# Designing a minibinder against methylmalonyl-CoA epimerase

The target is a bacterial methylmalonyl-CoA epimerase, an enzyme that interconverts the two epimers of methylmalonyl-CoA. The binder is a helical protein of 66 residues. Every structure and binding effect described here comes from computation, and none is a laboratory measurement.

Target sequence: MFKSLDHLAIVVRNTDEALKLYRDKLGLSVLFSEVLPDQPVRLTHLDMGNTHLQLVQPLTADHPLQAWLDEHGEGLHHFCFLVDSVEETAKELPEKGMQSQDDPPRSGPNGRKAAFIDRTKTNNVLIEITSES

Starting binder: NNLTEAEMEALVREVFAEIEAEGEPLTDTELALKIQAEVKERAGLNSKQAIMAWKIIERLIAEANQ

The two are predicted to dock like this:
């Protein structure tokens, strides 16, 4: 059960450099920034009025997003739906011909849970689901 | 767990003062991230609380820089 678009995610090499465009030139306000040390990434959410723009910066040279950046450059990576429960939604996906790639779900910012859906089942679009804890 | 804005500001001011007392030279970004992380550790933050905290942090850092 999808409720709303939670965010659009852009992978960047350096958040502060990207903020020169998104905050300083485009005028989007930073809602919060957070380091997720276990992944590790820095996440920064900007207010787009009706959703968030999420900047994702991998923080180590061996982070899997470095290979993504090498192939694609900085750019759009995924979008994310807000759901009531990531765990319950992930259990429902197989009956609809989809499946979660994250079992158990990952931790997201601010105590949230998150999971990606196998993109081979969603028109090669990477879709994330998230919920408040 | 759902701090009012006044309670959040009091917590942020306390954490800000403690970090400044440590004396480590930090950029504004490093300081903001460190304050946010410590406030999250002490209070537990949902998304709304995190946004509230970040606004207060940015304002207090801006005030300290003038």
């Amino acid at each position: 059960m999808f409720k709303s678009l939670d965010h659009l995610a852009i992978v960047v090499r350096n958040t502060d450099e990207a903020l020169k465009l998104y905050r300083d030139k485009l005028g989007l306000s930073v809602l919060f920034s957070e380091v997720l040390p276990d992944q590790p990434v820095r996440l920064t959410h900007l207010d787009m009025g009706n959703t968030h723009l999420q900047l994702v910066q991998p923080l180590t040279a061996d982070h899997p997003l470095q290979a993504w950046l090498d192939e694609h450059g900085e750019g759009l990576h995924h979008f994310c739906f807000l759901v009531d429960s990531v765990e319950e939604t992930a259990k429902e996906l197989p009956e609809k011909g989809m499946q979660s790639q994250d079992d158990p779900p990952r931790s997201g910012p601010n105590g949230r849970k998150a999971a990606f859906i196998d993109r081979t089942k969603t028109n090669n679009v990477l879709i994330e689901i998230t919920s408040e804890s | 767990n759902n701090l009012t804005e006044a309670e959040m500001e009091a917590l942020v001011r306390e954490v800000f003062a403690e970090i400044e007392a440590e004396g480590e030279p930090l950029t504004d970004t490093e300081l903001a991230l460190k304050i946010q992380a410590e406030v999250k550790e002490r209070a537990g933050l949902n998304s709304k609380q995190a946004i509230m905290a970040w606004k207060i942090i940015e304002r207090l850092i801006a005030e300290a820089n003038q």

The site consists mostly of β-strands, including the target's stretch from Leu31 to Val35, with a loop around Asn110 nearby. The binder meets it with its second and third helices. Each mutant carries substitutions in the binder and is compared with the parent sequence, the best design up to that point.

## Mutant 1

Q: What happens on changing serine 47 to tyrosine and isoleucine 51 to alanine?

A: The mutant outperforms the starting design in silico and becomes the parent sequence. On helix 3, Ser47 hydrogen bonds to target Arg112 and Glu132. Tyr47 instead hydrogen bonds to target Asp6 and packs against Phe32, His45, His52 and Arg112. Ala51 still touches target Leu31, while the binder's Lys40, Leu45 and Ala50 gain contacts. The ring plausibly fills space that serine cannot, though either substitution may contribute.

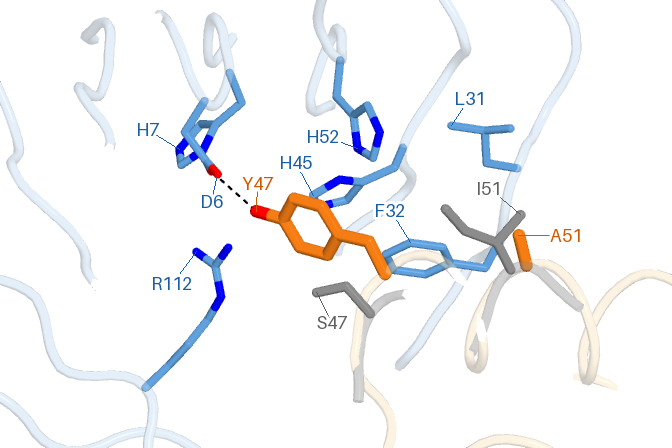
Serine 47 to tyrosine and isoleucine 51 to alanine near target Asp6, Leu31 and Phe32, with old side chains gray, new ones orange and target residues blue. Throughout, dashed lines are the polar contacts of just the one model drawn; some don't hold up in repeat predictions, and the text doesn't count them.

## Mutant 2

Q: How about glycine 44 to leucine with tyrosine 47 to isoleucine?

A: Predicted binding is weaker. Ile47 packs on target Phe32, Asn110 and Arg112 but no longer reaches Asp6 or the histidines. In the loop before helix 3, Gly44 grazes target Asn110, whereas Leu44 finds no lasting partner. Shorter reach or a less flexible loop could be responsible.

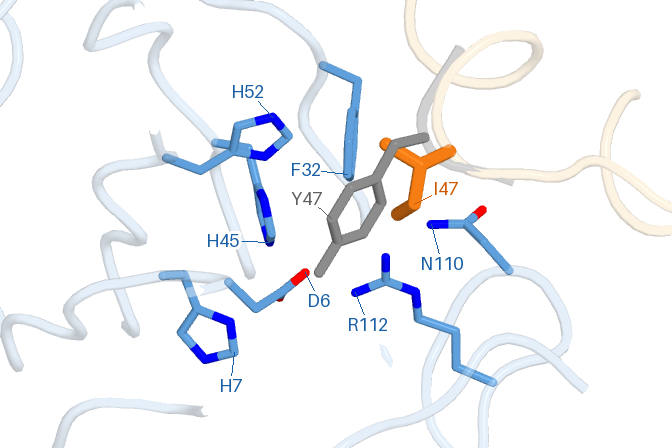
Tyrosine 47 to isoleucine beside target Asp6, Phe32 and Arg112.

## Mutant 3

Q: What follows from lysine 40 to histidine and leucine 45 to tyrosine?

A: The prediction is about level, so the parent sequence stays. On helix 2, His40 gives up lysine's salt bridge to target Glu34. Tyr45, in the loop, hydrogen bonds to that glutamate and packs on target Phe32 and Asn110, while the binder's Tyr47 loses Asp6. Gains and losses may cancel.

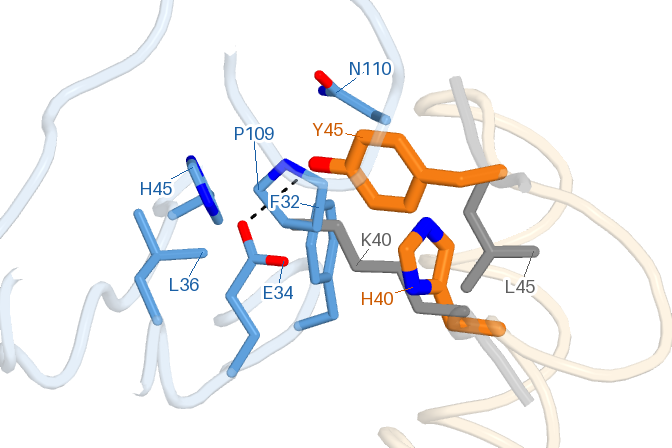
Lysine 40 to histidine and leucine 45 to tyrosine near target Phe32, Glu34 and Asn110.

## Mutant 4

Q: How does the binder respond to leucine 33 to glutamine and tyrosine 47 to arginine?

A: It underperforms badly in silico. No reliable bound arrangement emerges, so the new contacts are unknown. In the parent sequence, Leu33 on helix 2 rests against target Ser33, Glu34, Val35 and Arg42. Polar glutamine may suit that packing role poorly, but the effects cannot be separated here.

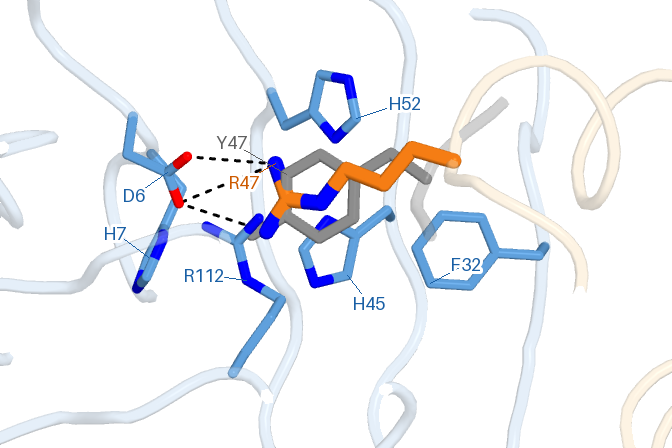
Tyrosine 47 to arginine with target Asp6, Phe32 and Arg112.

## Mutant 5

Q: What about alanine 50 to aspartate and tryptophan 54 to histidine?

A: This pair is predicted to bind far more weakly, and its placement is uncertain. On helix 3, Ala50 sits against target Phe32 and Trp54 covers target Val30 through Ser33. A negative charge and a smaller, more polar ring could each disrupt this largely hydrophobic patch.

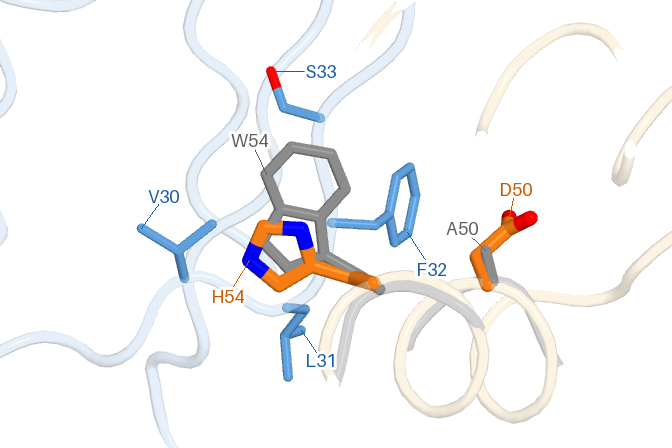
Alanine 50 to aspartate and tryptophan 54 to histidine by target Val30 through Ser33.

## Mutant 6

Q: What is the effect of lysine 40 to glutamate and alanine 51 to glycine?

A: Predicted binding hardly moves, and the parent sequence is retained. Glu40 replaces the salt bridge to target Glu34 with a like-charge pairing, Gly51 only brushes target Leu31 and Phe32, and the binder's Tyr47 loses Asp6. The contacts do not explain this tolerance, which suggests that neither polar link is essential.

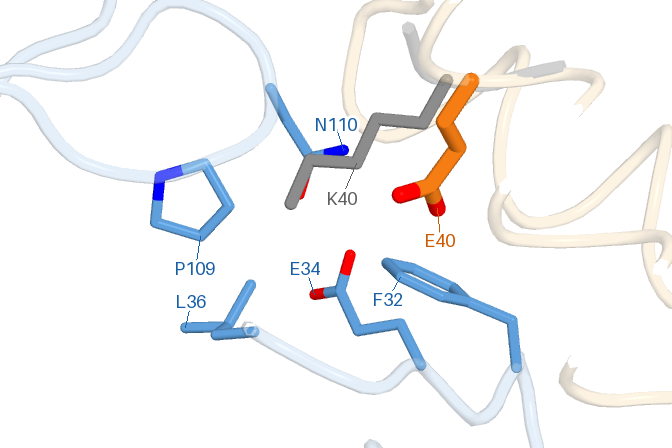
Lysine 40 to glutamate near target Glu34 and Pro109.

## Mutant 7

Q: Where do tyrosine 47 to phenylalanine and alanine 51 to methionine lead?

A: The mutant underperforms in silico. Phe47 keeps most of the ring's packing but has no hydroxyl for target Asp6. Met51 adds target Phe32 to its Leu31 contact, yet the binder's Leu33, Lys40 and Leu45 each lose ground. Since mutants 3 and 6 tolerate losing the Asp6 bond, the hydroxyl may not be the whole story.

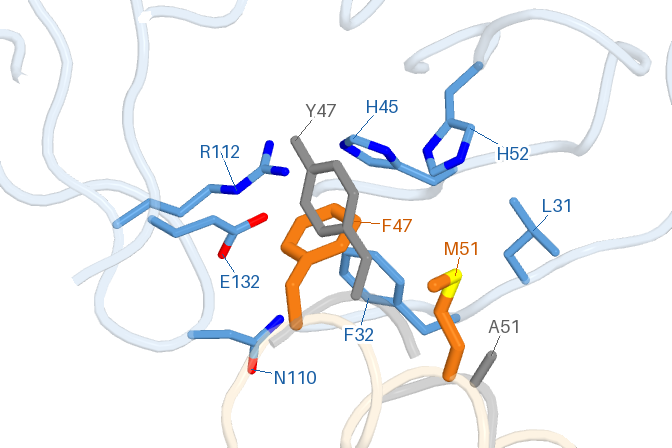
Tyrosine 47 to phenylalanine and alanine 51 to methionine near target Leu31, Phe32 and His52.

## Mutant 8

Q: How do glutamine 36 to tyrosine and alanine 50 to valine fare?

A: They are predicted to weaken binding sharply, leaving no dependable model of the complex. In the parent sequence, Gln36 on helix 2 lightly touches target Phe32 through Glu34, and Ala50 packs on Phe32. A rigid ring or a branched side chain might fit poorly so near that strand.

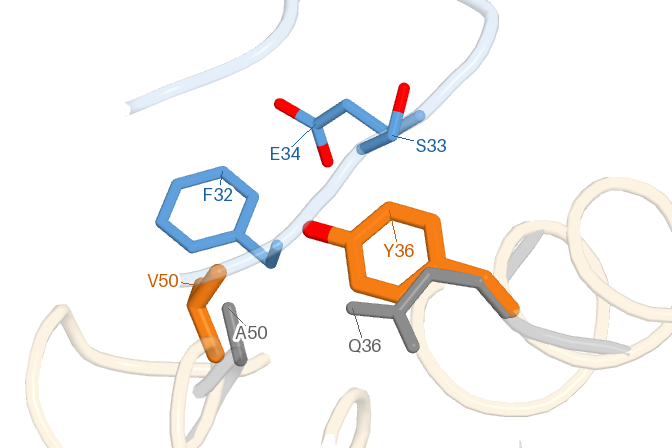
Glutamine 36 to tyrosine and alanine 50 to valine, laid onto the earlier pose beside target Phe32, Ser33 and Glu34.

## Mutant 9

Q: And glutamine 36 to tyrosine with tyrosine 47 to threonine?

A: The result falls far below the parent sequence in silico. The binder docks differently, with Tyr36 packing on target Pro37 and Asp38 and hydrogen bonding to the latter. Thr47 holds none of tyrosine's contacts. New interactions in a different pose need not make up for those left behind.

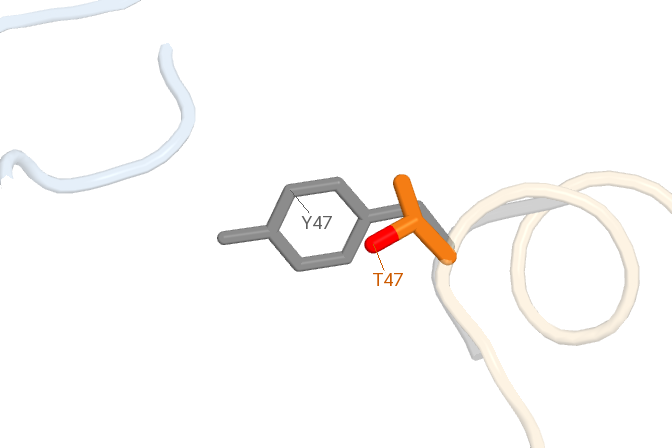
Tyrosine 47 to threonine, with the old binder laid onto the new pose and no target residue close enough to draw.

## Mutant 10

Q: What comes of glutamine 36 to leucine and asparagine 46 to threonine?

A: Much weaker binding is predicted. Leu36 skims the same target strand as glutamine, and Thr46, in the loop, loses asparagine's faint contact with target Asn110. The binder's Lys40, Leu45 and Tyr47 also shed contacts. Asparagine often caps the start of a helix, so local structure may have shifted, but the contacts hardly account for so large a drop.

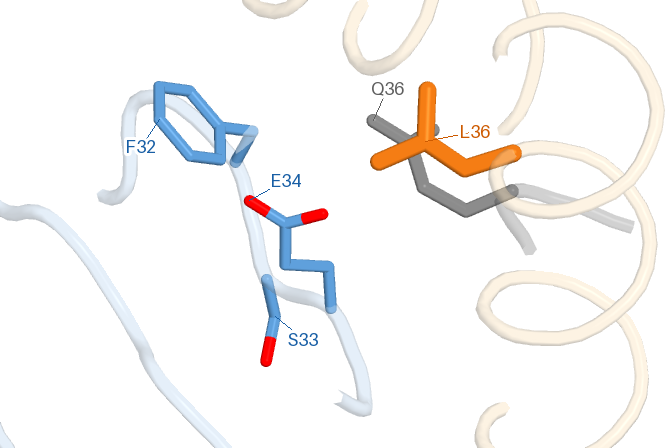
Glutamine 36 to leucine alongside target Phe32, Ser33 and Glu34.

## Mutant 11

Q: What do alanine 21 to glutamate and threonine 29 to glutamate do?

A: Together they underperform in silico. Position 21, on helix 1, has no stable target contact either way. On helix 2, Thr29 grazes target Asp16 and Arg42. Glu29 forms a salt bridge with the arginine but also approaches the aspartate, so repulsion may outweigh attraction.

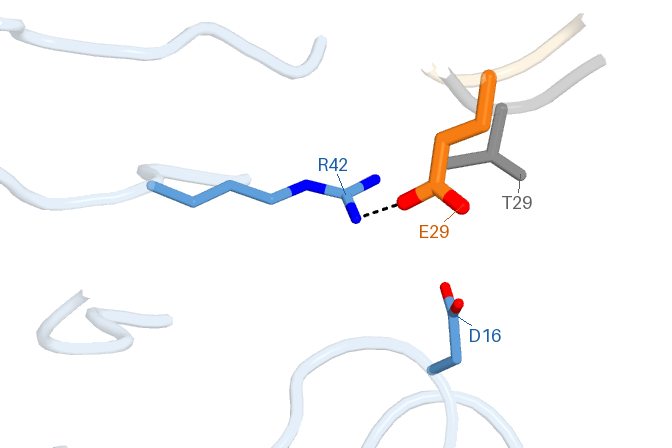
Threonine 29 to glutamate near target Asp16 and Arg42.

## Mutant 12

Q: How does leucine 45 to isoleucine combine with tyrosine 47 to leucine?

A: The combination is predicted to bind more weakly. Ile45 loses the backbone hydrogen bond to target Asn110, and Leu47 retains only target Phe32 among tyrosine's partners. The binder's Thr29 gains a hydrogen bond to target Asp16, apparently too little to compensate.

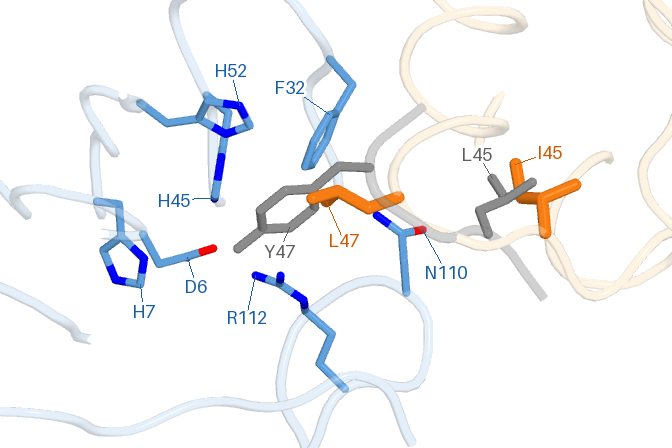
Leucine 45 to isoleucine and tyrosine 47 to leucine near target Asp6, Phe32 and Asn110.

## Mutant 13

Q: What if we change leucine 45 to aspartate and alanine 51 to tryptophan?

A: The mutant underperforms by a wide margin in silico. Asp45 hydrogen bonds with target Asn110 and Gly111 but brings negative charge close to Glu34. Trp51 extends alanine's Leu31 contact to target Phe32 and His52, while the binder's Tyr47 loses Asp6. Repulsion or crowding could offset the added contacts.

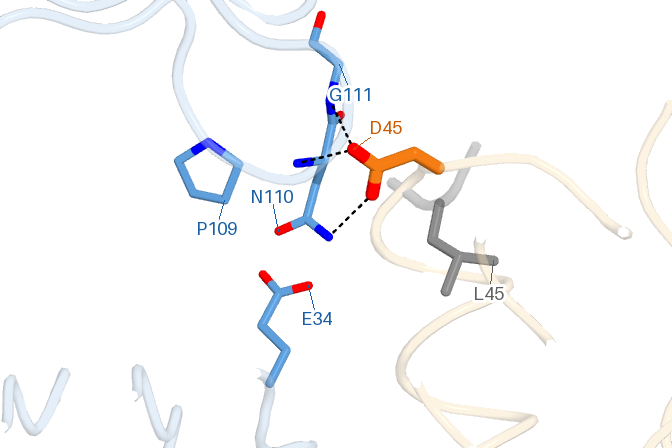
Leucine 45 to aspartate by target Glu34, Asn110 and Gly111.

## Mutant 14

Q: What results from leucine 45 to proline and tyrosine 47 to arginine?

A: Tighter binding is predicted, and this becomes the parent sequence. Pro45 trades a backbone hydrogen bond for packing on target Asn110 and may stiffen the loop. Arg47 forms a salt bridge with target Asp6 and packs on Phe32 and His52, despite the like charge of nearby Arg112. The binder's Lys40 and Ala51 lose some packing. Arginine can evidently fit here, which casts suspicion on Gln33 in mutant 4.

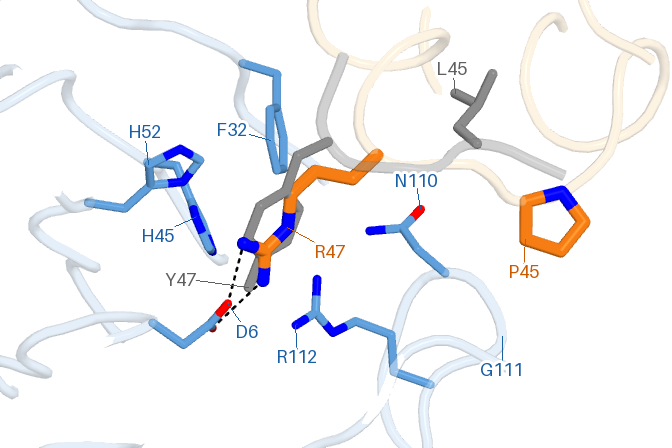
Leucine 45 to proline and tyrosine 47 to arginine near target Asp6, Asn110 and Arg112.

## Mutant 15

Q: How do threonine 27 to serine and tryptophan 54 to tyrosine compare?

A: They are predicted to bind much more weakly. Loop position 27 has no lasting target contact before or after, and Tyr54 touches target Val30 through Ser33 just as tryptophan does. Those contacts leave the drop unexplained. The smaller ring may cover the patch less well, or Thr27 may support the binder's fold.

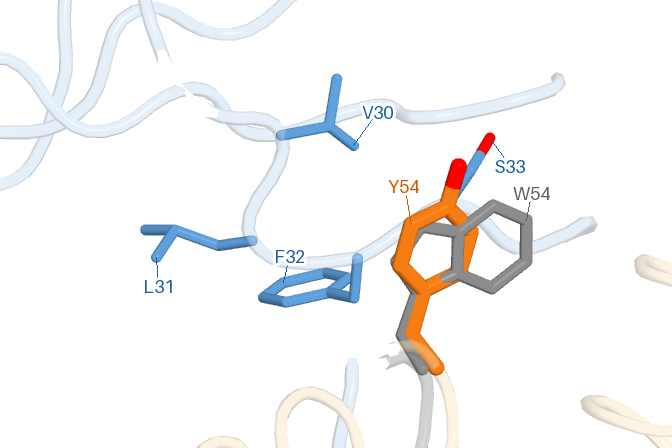
Tryptophan 54 to tyrosine over target Val30 through Ser33.

## Mutant 16

Q: What happens with threonine 29 to glycine and glutamine 36 to serine?

A: Performance in silico drops steeply. Gly29 loses threonine's light contact with target Asp16 and Arg42, and Ser36 brushes only target Ser33. These losses look small, but glycine and serine are both poor helix formers and might destabilize helix 2.

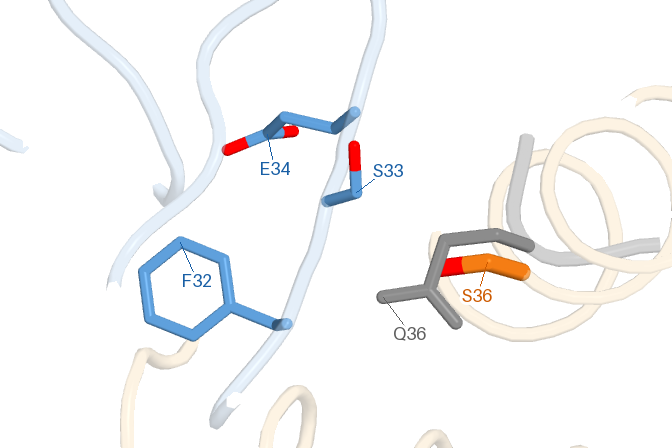
Glutamine 36 to serine next to target Phe32, Ser33 and Glu34.

## Mutant 17

Q: What about arginine 47 to isoleucine with glutamate 58 to methionine?

A: This mutant is predicted to bind more weakly. Ile47 keeps target Phe32 but loses His52 and the Asp6 salt bridge. Further along helix 3, Met58 drops glutamate's slight contact with target Val30. As in mutant 2, isoleucine seems too short and nonpolar for position 47.

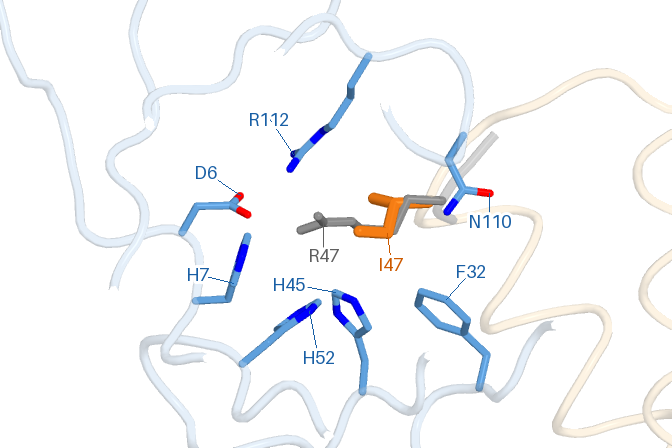
Arginine 47 to isoleucine near target Asp6, Phe32 and His52.

## Mutant 18

Q: What is predicted for alanine 50 to lysine and alanine 51 to isoleucine?

A: The pair outperforms the parent sequence in silico and replaces it. Lys50 keeps alanine's packing on target Phe32 while adding a salt bridge to Glu34 and a hydrogen bond to Asn110. Ile51 packs on target Leu31 and Phe32, which alanine only grazes, although the binder's Arg47 leaves Phe32. Both substitutions plausibly help, pairing charge with charge and hydrocarbon with hydrocarbon.

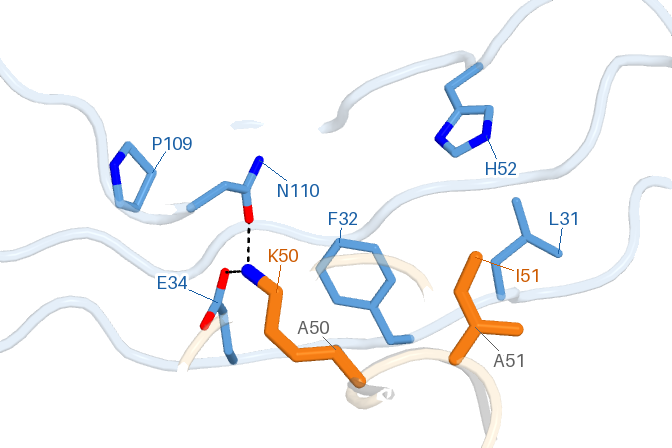
Alanine 50 to lysine and alanine 51 to isoleucine near target Leu31, Phe32, Glu34 and Asn110.

## Mutant 19

Q: What follows from arginine 47 to lysine and isoleucine 51 to valine?

A: Predicted binding weakens. Lys47 preserves the salt bridge to target Asp6 and packs on Phe32, His52 and Asn110. Val51 keeps isoleucine's partners, and the binder's Lys50 gains a hydrogen bond to the backbone of target Pro109. The contacts offer no clear cause, though arginine's broader head or isoleucine's extra carbon may fit better.

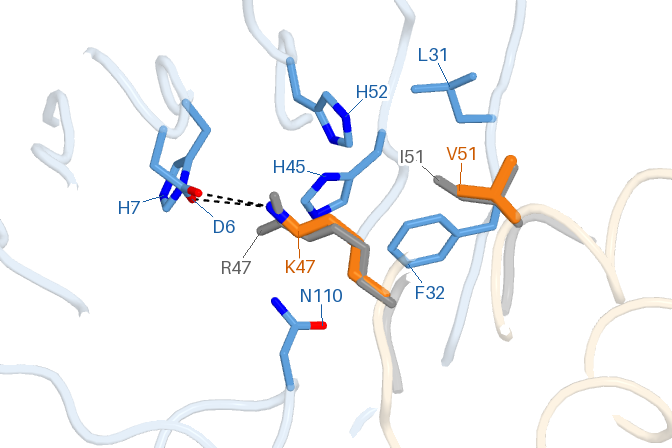
Arginine 47 to lysine and isoleucine 51 to valine near target Asp6, Leu31 and Phe32.

## The resulting design

Mutant 18 is the best overall, far outperforming the start in silico with a confidently predicted interface. It carries Pro45, Arg47 and Lys50, with the original Ile51 restored.

Final binder: NNLTEAEMEALVREVFAEIEAEGEPLTDTELALKIQAEVKERAGPNRKQKIMAWKIIERLIAEANQ

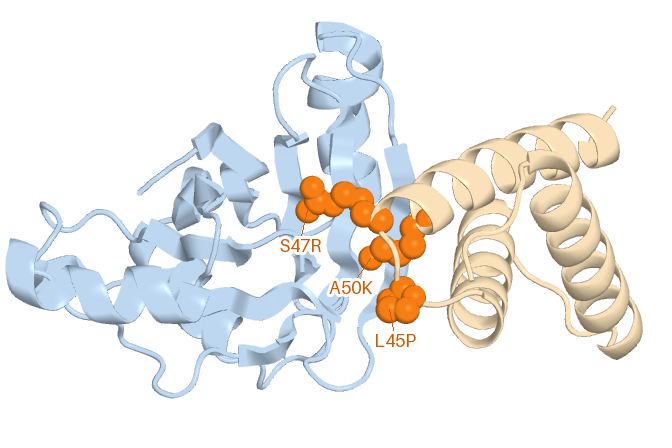
The final complex, with the target pale blue, the binder pale orange and side chains that differ from the start as orange spheres.

## What this target wants

Because the substitutions come in pairs, individual preferences remain inferences. The predictions favor hydrophobic cover for the target's Val30 to Val35 stretch, supplied by the binder's Leu33, Ile51 and especially the large ring of Trp54.

Around that patch, they favor long, positive side chains: Arg47 toward target Asp6 and Lys50 toward target Glu34. Tyrosine is a reasonable alternative at 47. The binder's Lys40 also pairs with Glu34 but appears more replaceable, and Pro45 suits the loop facing target Asn110.

The predictions discourage shorter or purely nonpolar residues at binder position 47, smaller rings at 54, glutamine at 33, very bulky residues at 51, and acidic ones at 29, 45 or 50. They also favor keeping Gln36: it makes only light contact, yet every mutant that replaces it fares far worse.